Student: The colicin immunity domain-containing protein from Citrobacter presents aromatic side chains among many acidic ones. How can a helical minibinder cover the rings while accommodating the charges?

The target is: MTNASLWLIDSFLSGALSASEFDKHYSVAWRNYRDSDDINEIDENTKLYVDCVFTALDLYCSDPKLRDDNYLDDCALLSEVASLNKRWRGSD

The starting binder is: NRLKRQHEEIIAHLKELEKKLEELVPALSGSEREFIQRKLNRIRDYKKAFEKLDMDNPDDYEKFKNSKNNMNQVIARNRKLIALYEQKLKEAQ

Predicted structure:
């Protein structure tokens, strides 16, 4: 379950998925991770990372007519997720 | 005890947002309806995630402590969004 979430984040960061494709697929994978029987076997830093990526998607809006100054476009979402990935990969 | 009250308050806020978003969706159409439907789906996902936390479990307690500020920001943003769409629909009358 968490493996699918991590795989999707890596695919987005590598450019294999667009931001809108990532948003759609990650939301499904995150829901499955939340409901997973093995969630308690996952280390706390990885759970925080996966959850922070999900909350970053709250700010994502692909439609420029609906997006205001507080929302992320495709490039800004990529930068935010890359920042979260860097924090997770650090020894924090 | 304070964090347990904050946990209950966040769940109550998420339930309030869910109800308001459920009322907005059928009043909208096209891309605005899809946008608000996405917000509703995300609020439901957060509500279930926070409802699953057992505040007597030390790992869940710590997870809540680390996530509550982000969730309060999500709640505040969705309140503003809901207010904007409620006003938009009122003005369209």

Tutor: We can compare mutations against the template, meaning the best design so far. All structures and binding effects here are computed, not measured.

Student: The first trial is L84K, in binder helix 3, where leucine has no lasting target contact. Does it tend to improve or spoil binding?

Tutor: It is predicted to improve it, and K84 joins the template. The lysine forms a salt bridge with target D68, which probably explains the benefit.

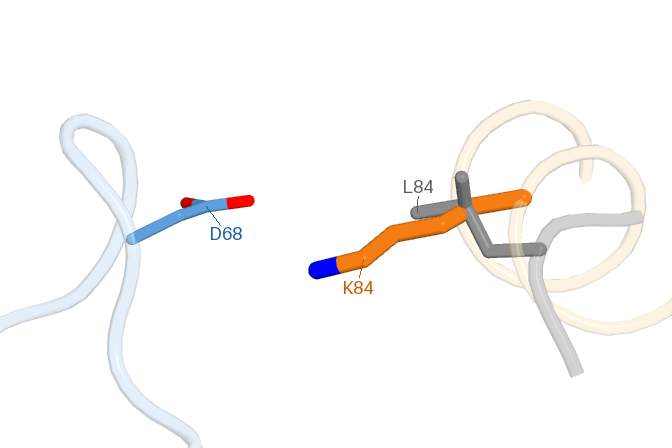
Binder mutation L84K beside target D68, with the old side chain gray, the new one orange and target residues blue. Here and below, any dashes link polar atoms that lie close in one sampled model; a bond that most other predictions lack is treated as absent in the text.

Student: In helix 2, binder K39 hydrogen-bonds to the backbone of target D58 and rests against target Y71. Is K39Y a tighter or looser binder?

Tutor: Neither; predicted affinity is about the same, so K39 stays. Tyrosine keeps the backbone bond and leans on D58 instead of Y71, perhaps an even trade.

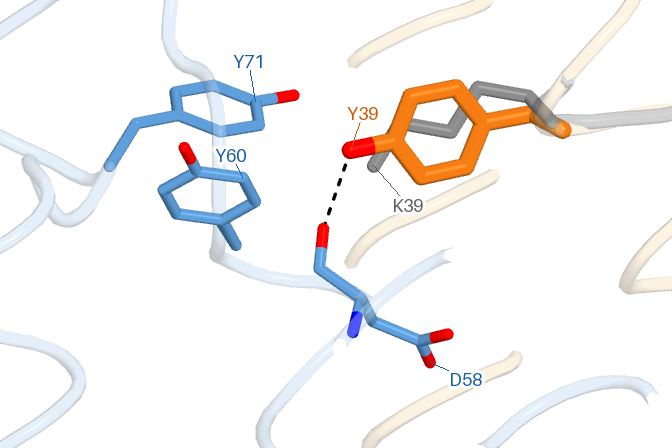
Binder mutation K39Y with target D58, Y60 and Y71.

Student: Binder R42, also in helix 2, lies against target F54, L57 and D58, bonding to the F54 backbone and pairing with the D58 charge. Is R42V a gain, a loss or neutral?

Tutor: A large predicted loss. Valine still touches F54 and D58, but seems too short for L57 and cannot make either polar interaction.

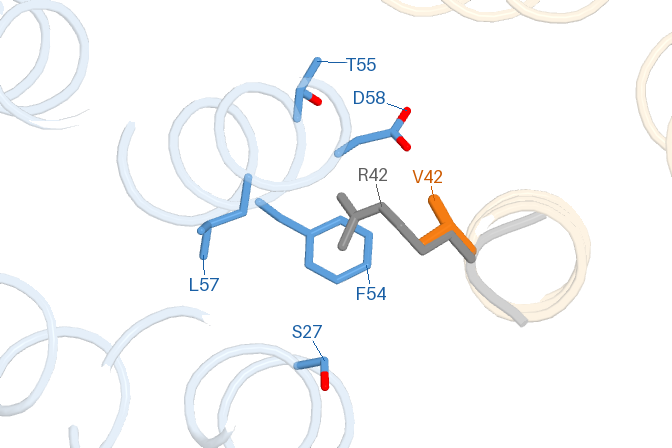
Binder mutation R42V with target F54, L57 and D58.

Student: Binder K80, in helix 3, makes no consistent target contact. Is binding impaired by K80L?

Tutor: No, it is predicted to be preserved, and the template stands. Leucine finds no partner either, suggesting this position lies outside the interface.

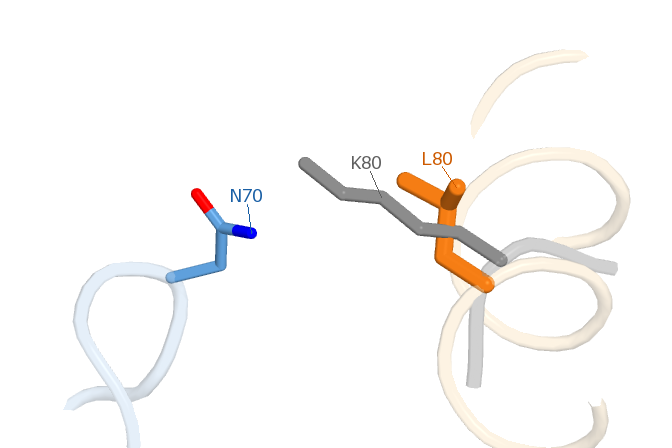
Binder mutation K80L with target N70.

Student: Binder Y46, in helix 2, touches target F54 and D58 and hydrogen-bonds to the latter. Does Y46L help or spoil binding?

Tutor: It seems to do neither in the predictions, so Y46 stays. Leucine keeps only the F54 contact. New salt bridges, from binder K39 to target D58 and binder R42 to target D23, may compensate.

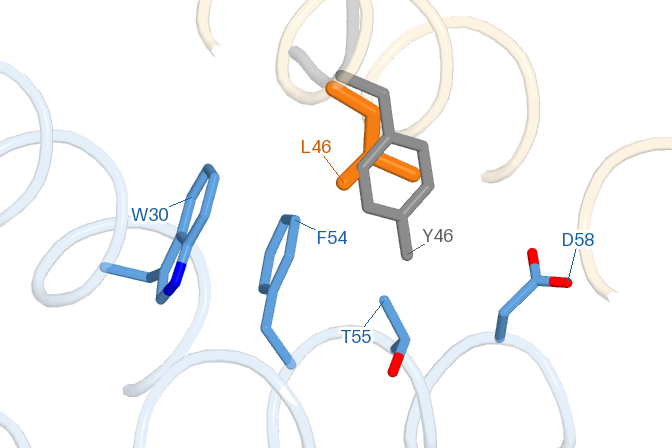
Binder mutation Y46L with target W30, F54, T55 and D58.

Student: Back at binder R42, with its hold on target F54, L57 and D58, is R42H tighter or looser?

Tutor: Looser, as modelled. Histidine touches all three and hydrogen-bonds to D58, but the salt bridge and backbone bond go, as does binder Y46's bond to D58. Its ring may preserve enough packing to cost less than valine.

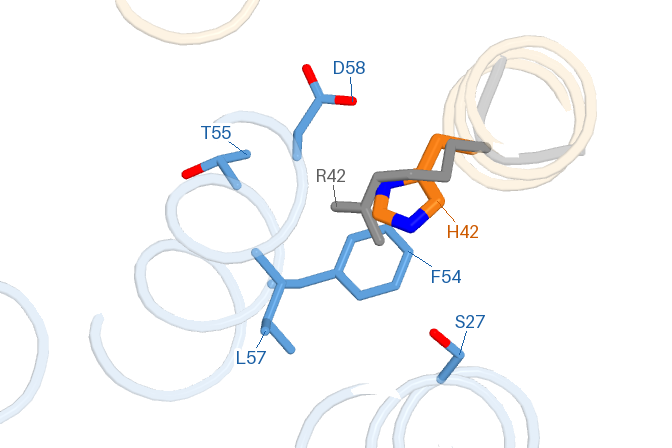
Binder mutation R42H with target F54, L57 and D58.

Student: In helix 3, binder R77 forms a salt bridge with target D58 and lies along target L59. How would you label R77Q?

Tutor: Neutral for predicted binding, and R77 stays. Glutamine keeps the L59 contact without the bridge, so that charge pair appears dispensable.

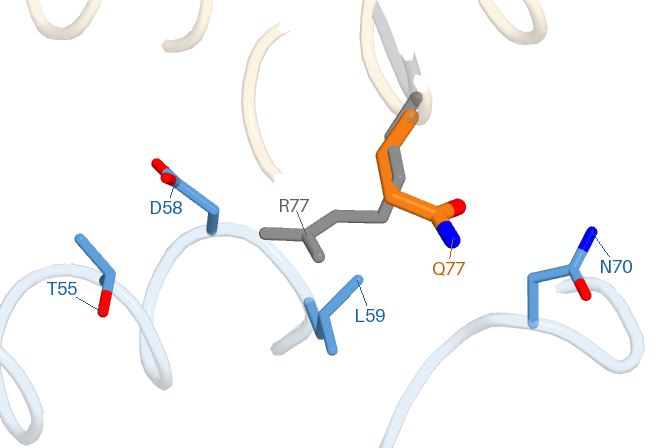
Binder mutation R77Q with target T55, D58 and L59.

Student: Does R42L impair binding, with leucine replacing the arginine over target F54, L57 and D58?

Tutor: Yes, the predicted impairment is severe. Like valine, leucine meets F54 and D58 but loses L57 and the polar bonds. Being hydrophobic is apparently not enough here.

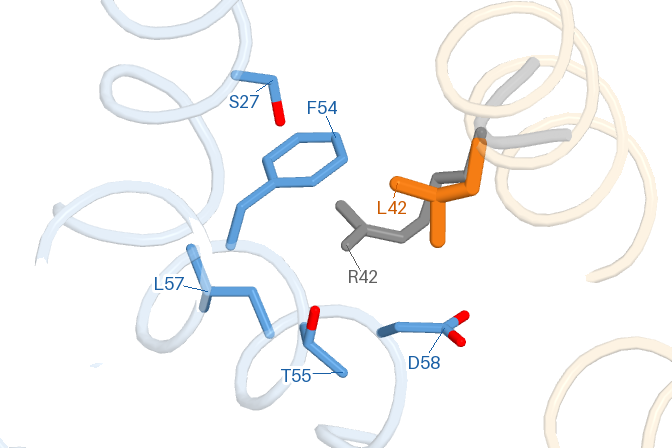
Binder mutation R42L with target F54, L57 and D58.

Student: Binder N78, in helix 3, has no regular partner on the target. Does N78Y improve or spoil binding?

Tutor: It improves computed binding, so Y78 joins K84 in the template. Tyrosine presses against target D58 and hydrogen-bonds to it, probably thanks to its longer reach. D58 also switches its salt bridge from binder R42 to binder K39.

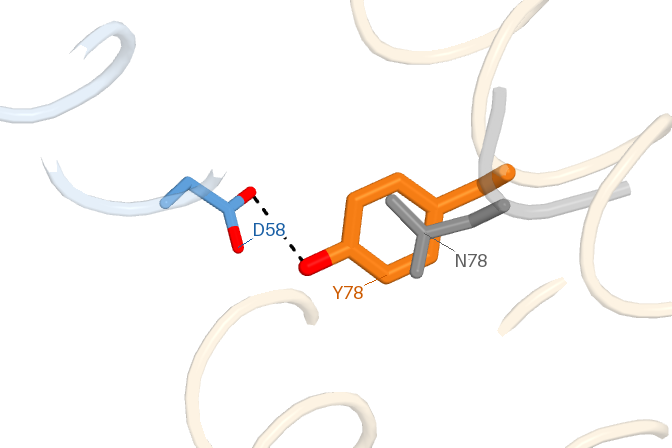
Binder mutation N78Y with target D58.

Student: Binder N70, in helix 3, hydrogen-bonds to target T55. Is N70V tighter or looser than the template?

Tutor: Looser, by prediction. Valine only grazes T55, and binder E62 and N66 lose touch with target E44. The missing hydrogen bond may contribute.

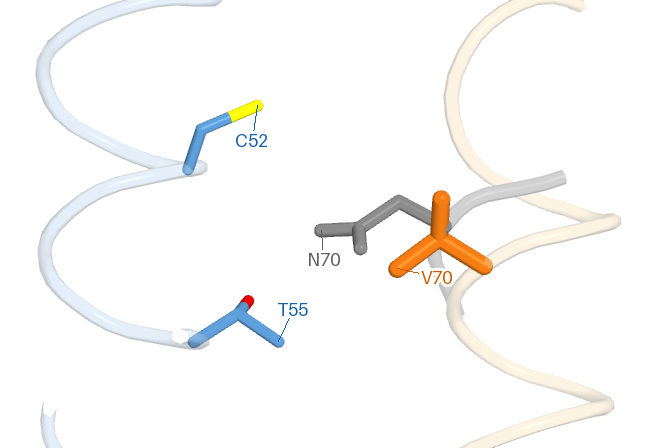
Binder mutation N70V with target C52 and T55.

Student: Binder R38, in helix 2, pairs with target D23 in the starting design but has no persistent contact in this template. Is R38N a gain, a loss or neutral?

Tutor: A predicted loss. Asparagine has no persistent contact either, so direct contacts do not explain it. The effect could be indirect, since binder K39 loses its salt bridge to target D58 and its packing against target Y71.

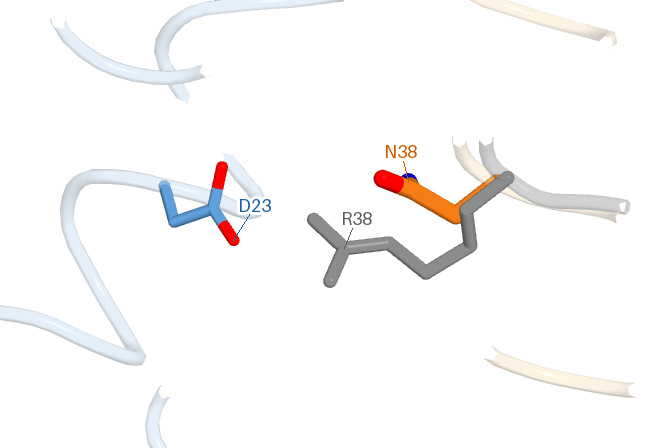
Binder mutation R38N with target D23.

Student: Binder A49, in helix 2, sits against target W30 and R34. Is binding impaired by A49V?

Tutor: Yes, and the computed drop is large. Valine touches the same residues, but other contacts vanish, including binder K63's salt bridge to target D51. The branched side chain may wedge the surfaces apart.

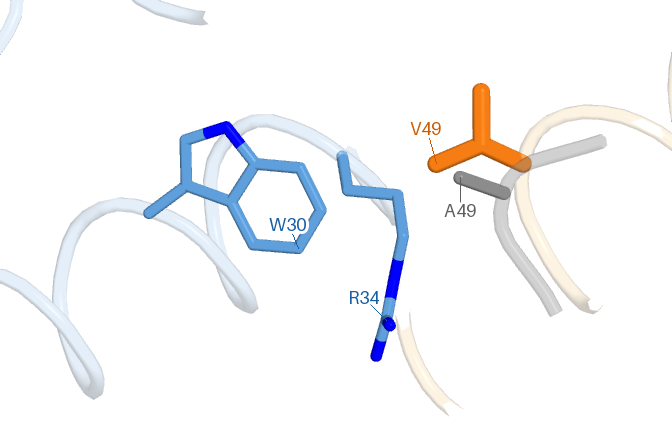
Binder mutation A49V with target W30 and R34.

Student: Binder R77 now just rests on target L59. Does R77K tend to improve binding or spoil it?

Tutor: Neither is expected, and the template keeps arginine. Lysine also lies against L59, presumably because its carbon chain serves equally well.

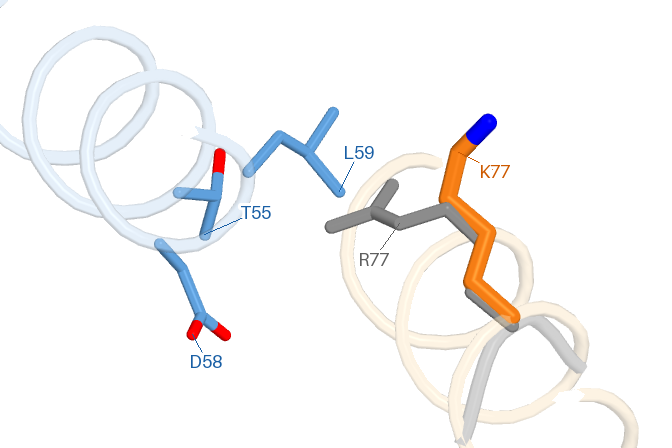
Binder mutation R77K with target T55, D58 and L59.

Student: Binder L81, in helix 3, only brushes target Y71. Is L81F tighter or looser?

Tutor: Looser in the predictions. Phenylalanine makes equally faint contact with Y71, while binder A49 parts from target W30. These contacts give no clear cause.

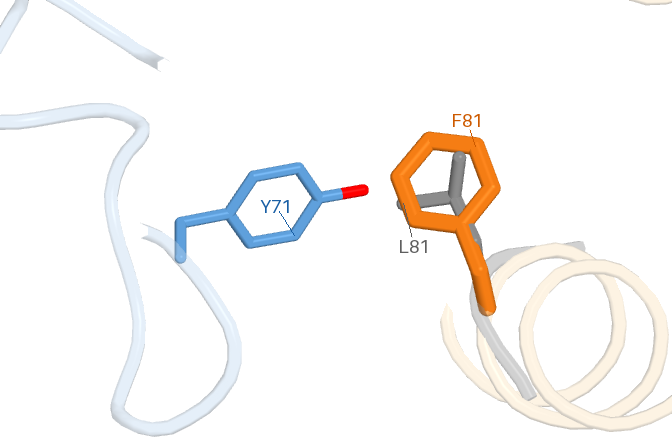
Binder mutation L81F with target Y71.

Student: In this template, binder R42 touches target F54 and D58 and bonds to the F54 backbone. What label does R42F get?

Tutor: A predicted gain, and F42 enters the template. Phenylalanine gives up the hydrogen bond but covers target F54, L57 and D58, and binder R38 bonds to the L57 backbone again. A broad, flat side chain probably fills this patch better than valine, leucine or the smaller histidine ring. Arginine's salt bridge is already absent here, which may make it easier to replace.

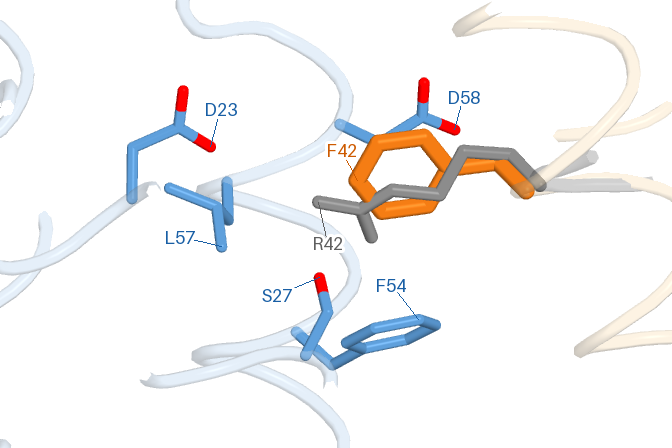
Binder mutation R42F with target F54, L57 and D58.

Student: Binder N70 now makes only glancing contact with target T55. Does N70S impair binding?

Tutor: No, modelled binding is preserved, and N70 stays. Serine has no stable target contact, so a bond to T55 seems unnecessary in this template. The position may simply tolerate a small polar residue better than valine.

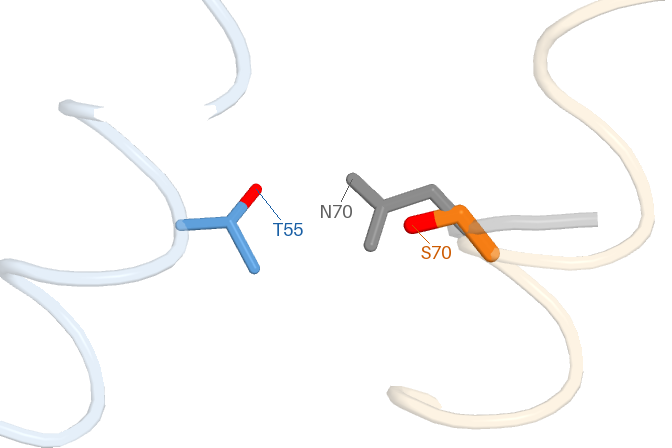
Binder mutation N70S with target T55.

Student: Binder F42 covers target F54, L57 and D58. Does F42D improve or spoil binding?

Tutor: It is predicted to spoil it badly. Aspartate loses F54 and L57 and puts a negative charge against D58, likely adding repulsion to the lost packing.

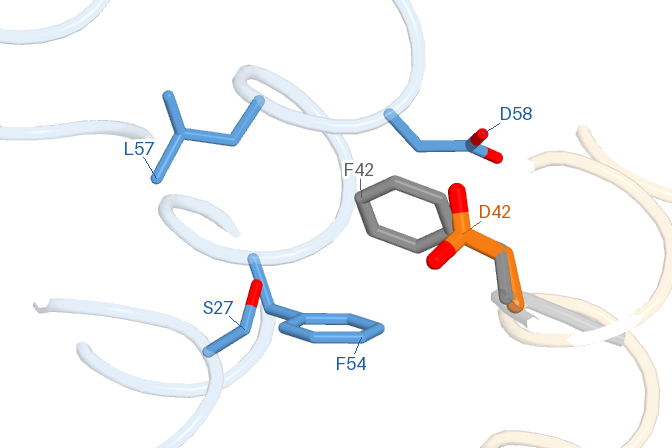
Binder mutation F42D with target F54, L57 and D58.

Student: Which design comes out best overall?

Tutor: L84K+N78Y+R42F, which has far better predicted binding than the start and a confidently modelled interface.

Its sequence is: NRLKRQHEEIIAHLKELEKKLEELVPALSGSEREFIQRKLNFIRDYKKAFEKLDMDNPDDYEKFKNSKNNMNQVIARYRKLIAKYEQKLKEAQ

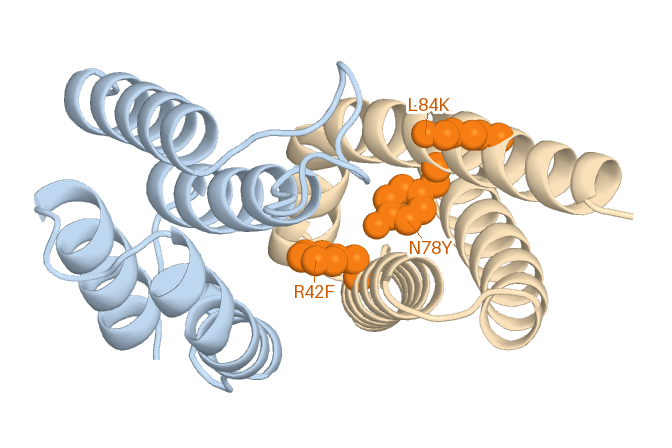
The whole final complex, with the target pale blue, the binder pale orange and the side chains of L84K+N78Y+R42F as orange spheres.

Student: So what does this target want from a binder?

Tutor: The predictions favor a helix 2 with phenylalanine at binder position 42, over target F54 and L57, and a small alanine at 49, against target R34. Target D58 is best met by hydrogen-bond donors and positive charge, here binder Y78, Y46 and K39, although 39 and 46 each tolerate a replacement. Lysine at binder 84 adds a salt bridge to target D68, and arginine is worth keeping at 38, near target D23.

The modelled interface also has binder F35 against target C61, L66 and Y71, binder D45 paired with target R31 and R34, and binder K48 and K52 paired with target D35, but no trial tests those positions. Binder 77 and 80 appear forgiving. The predictions disfavor valine, leucine or aspartate at 42, and histidine less strongly, along with extra bulk at 49, asparagine at 38, valine at 70 and phenylalanine at 81.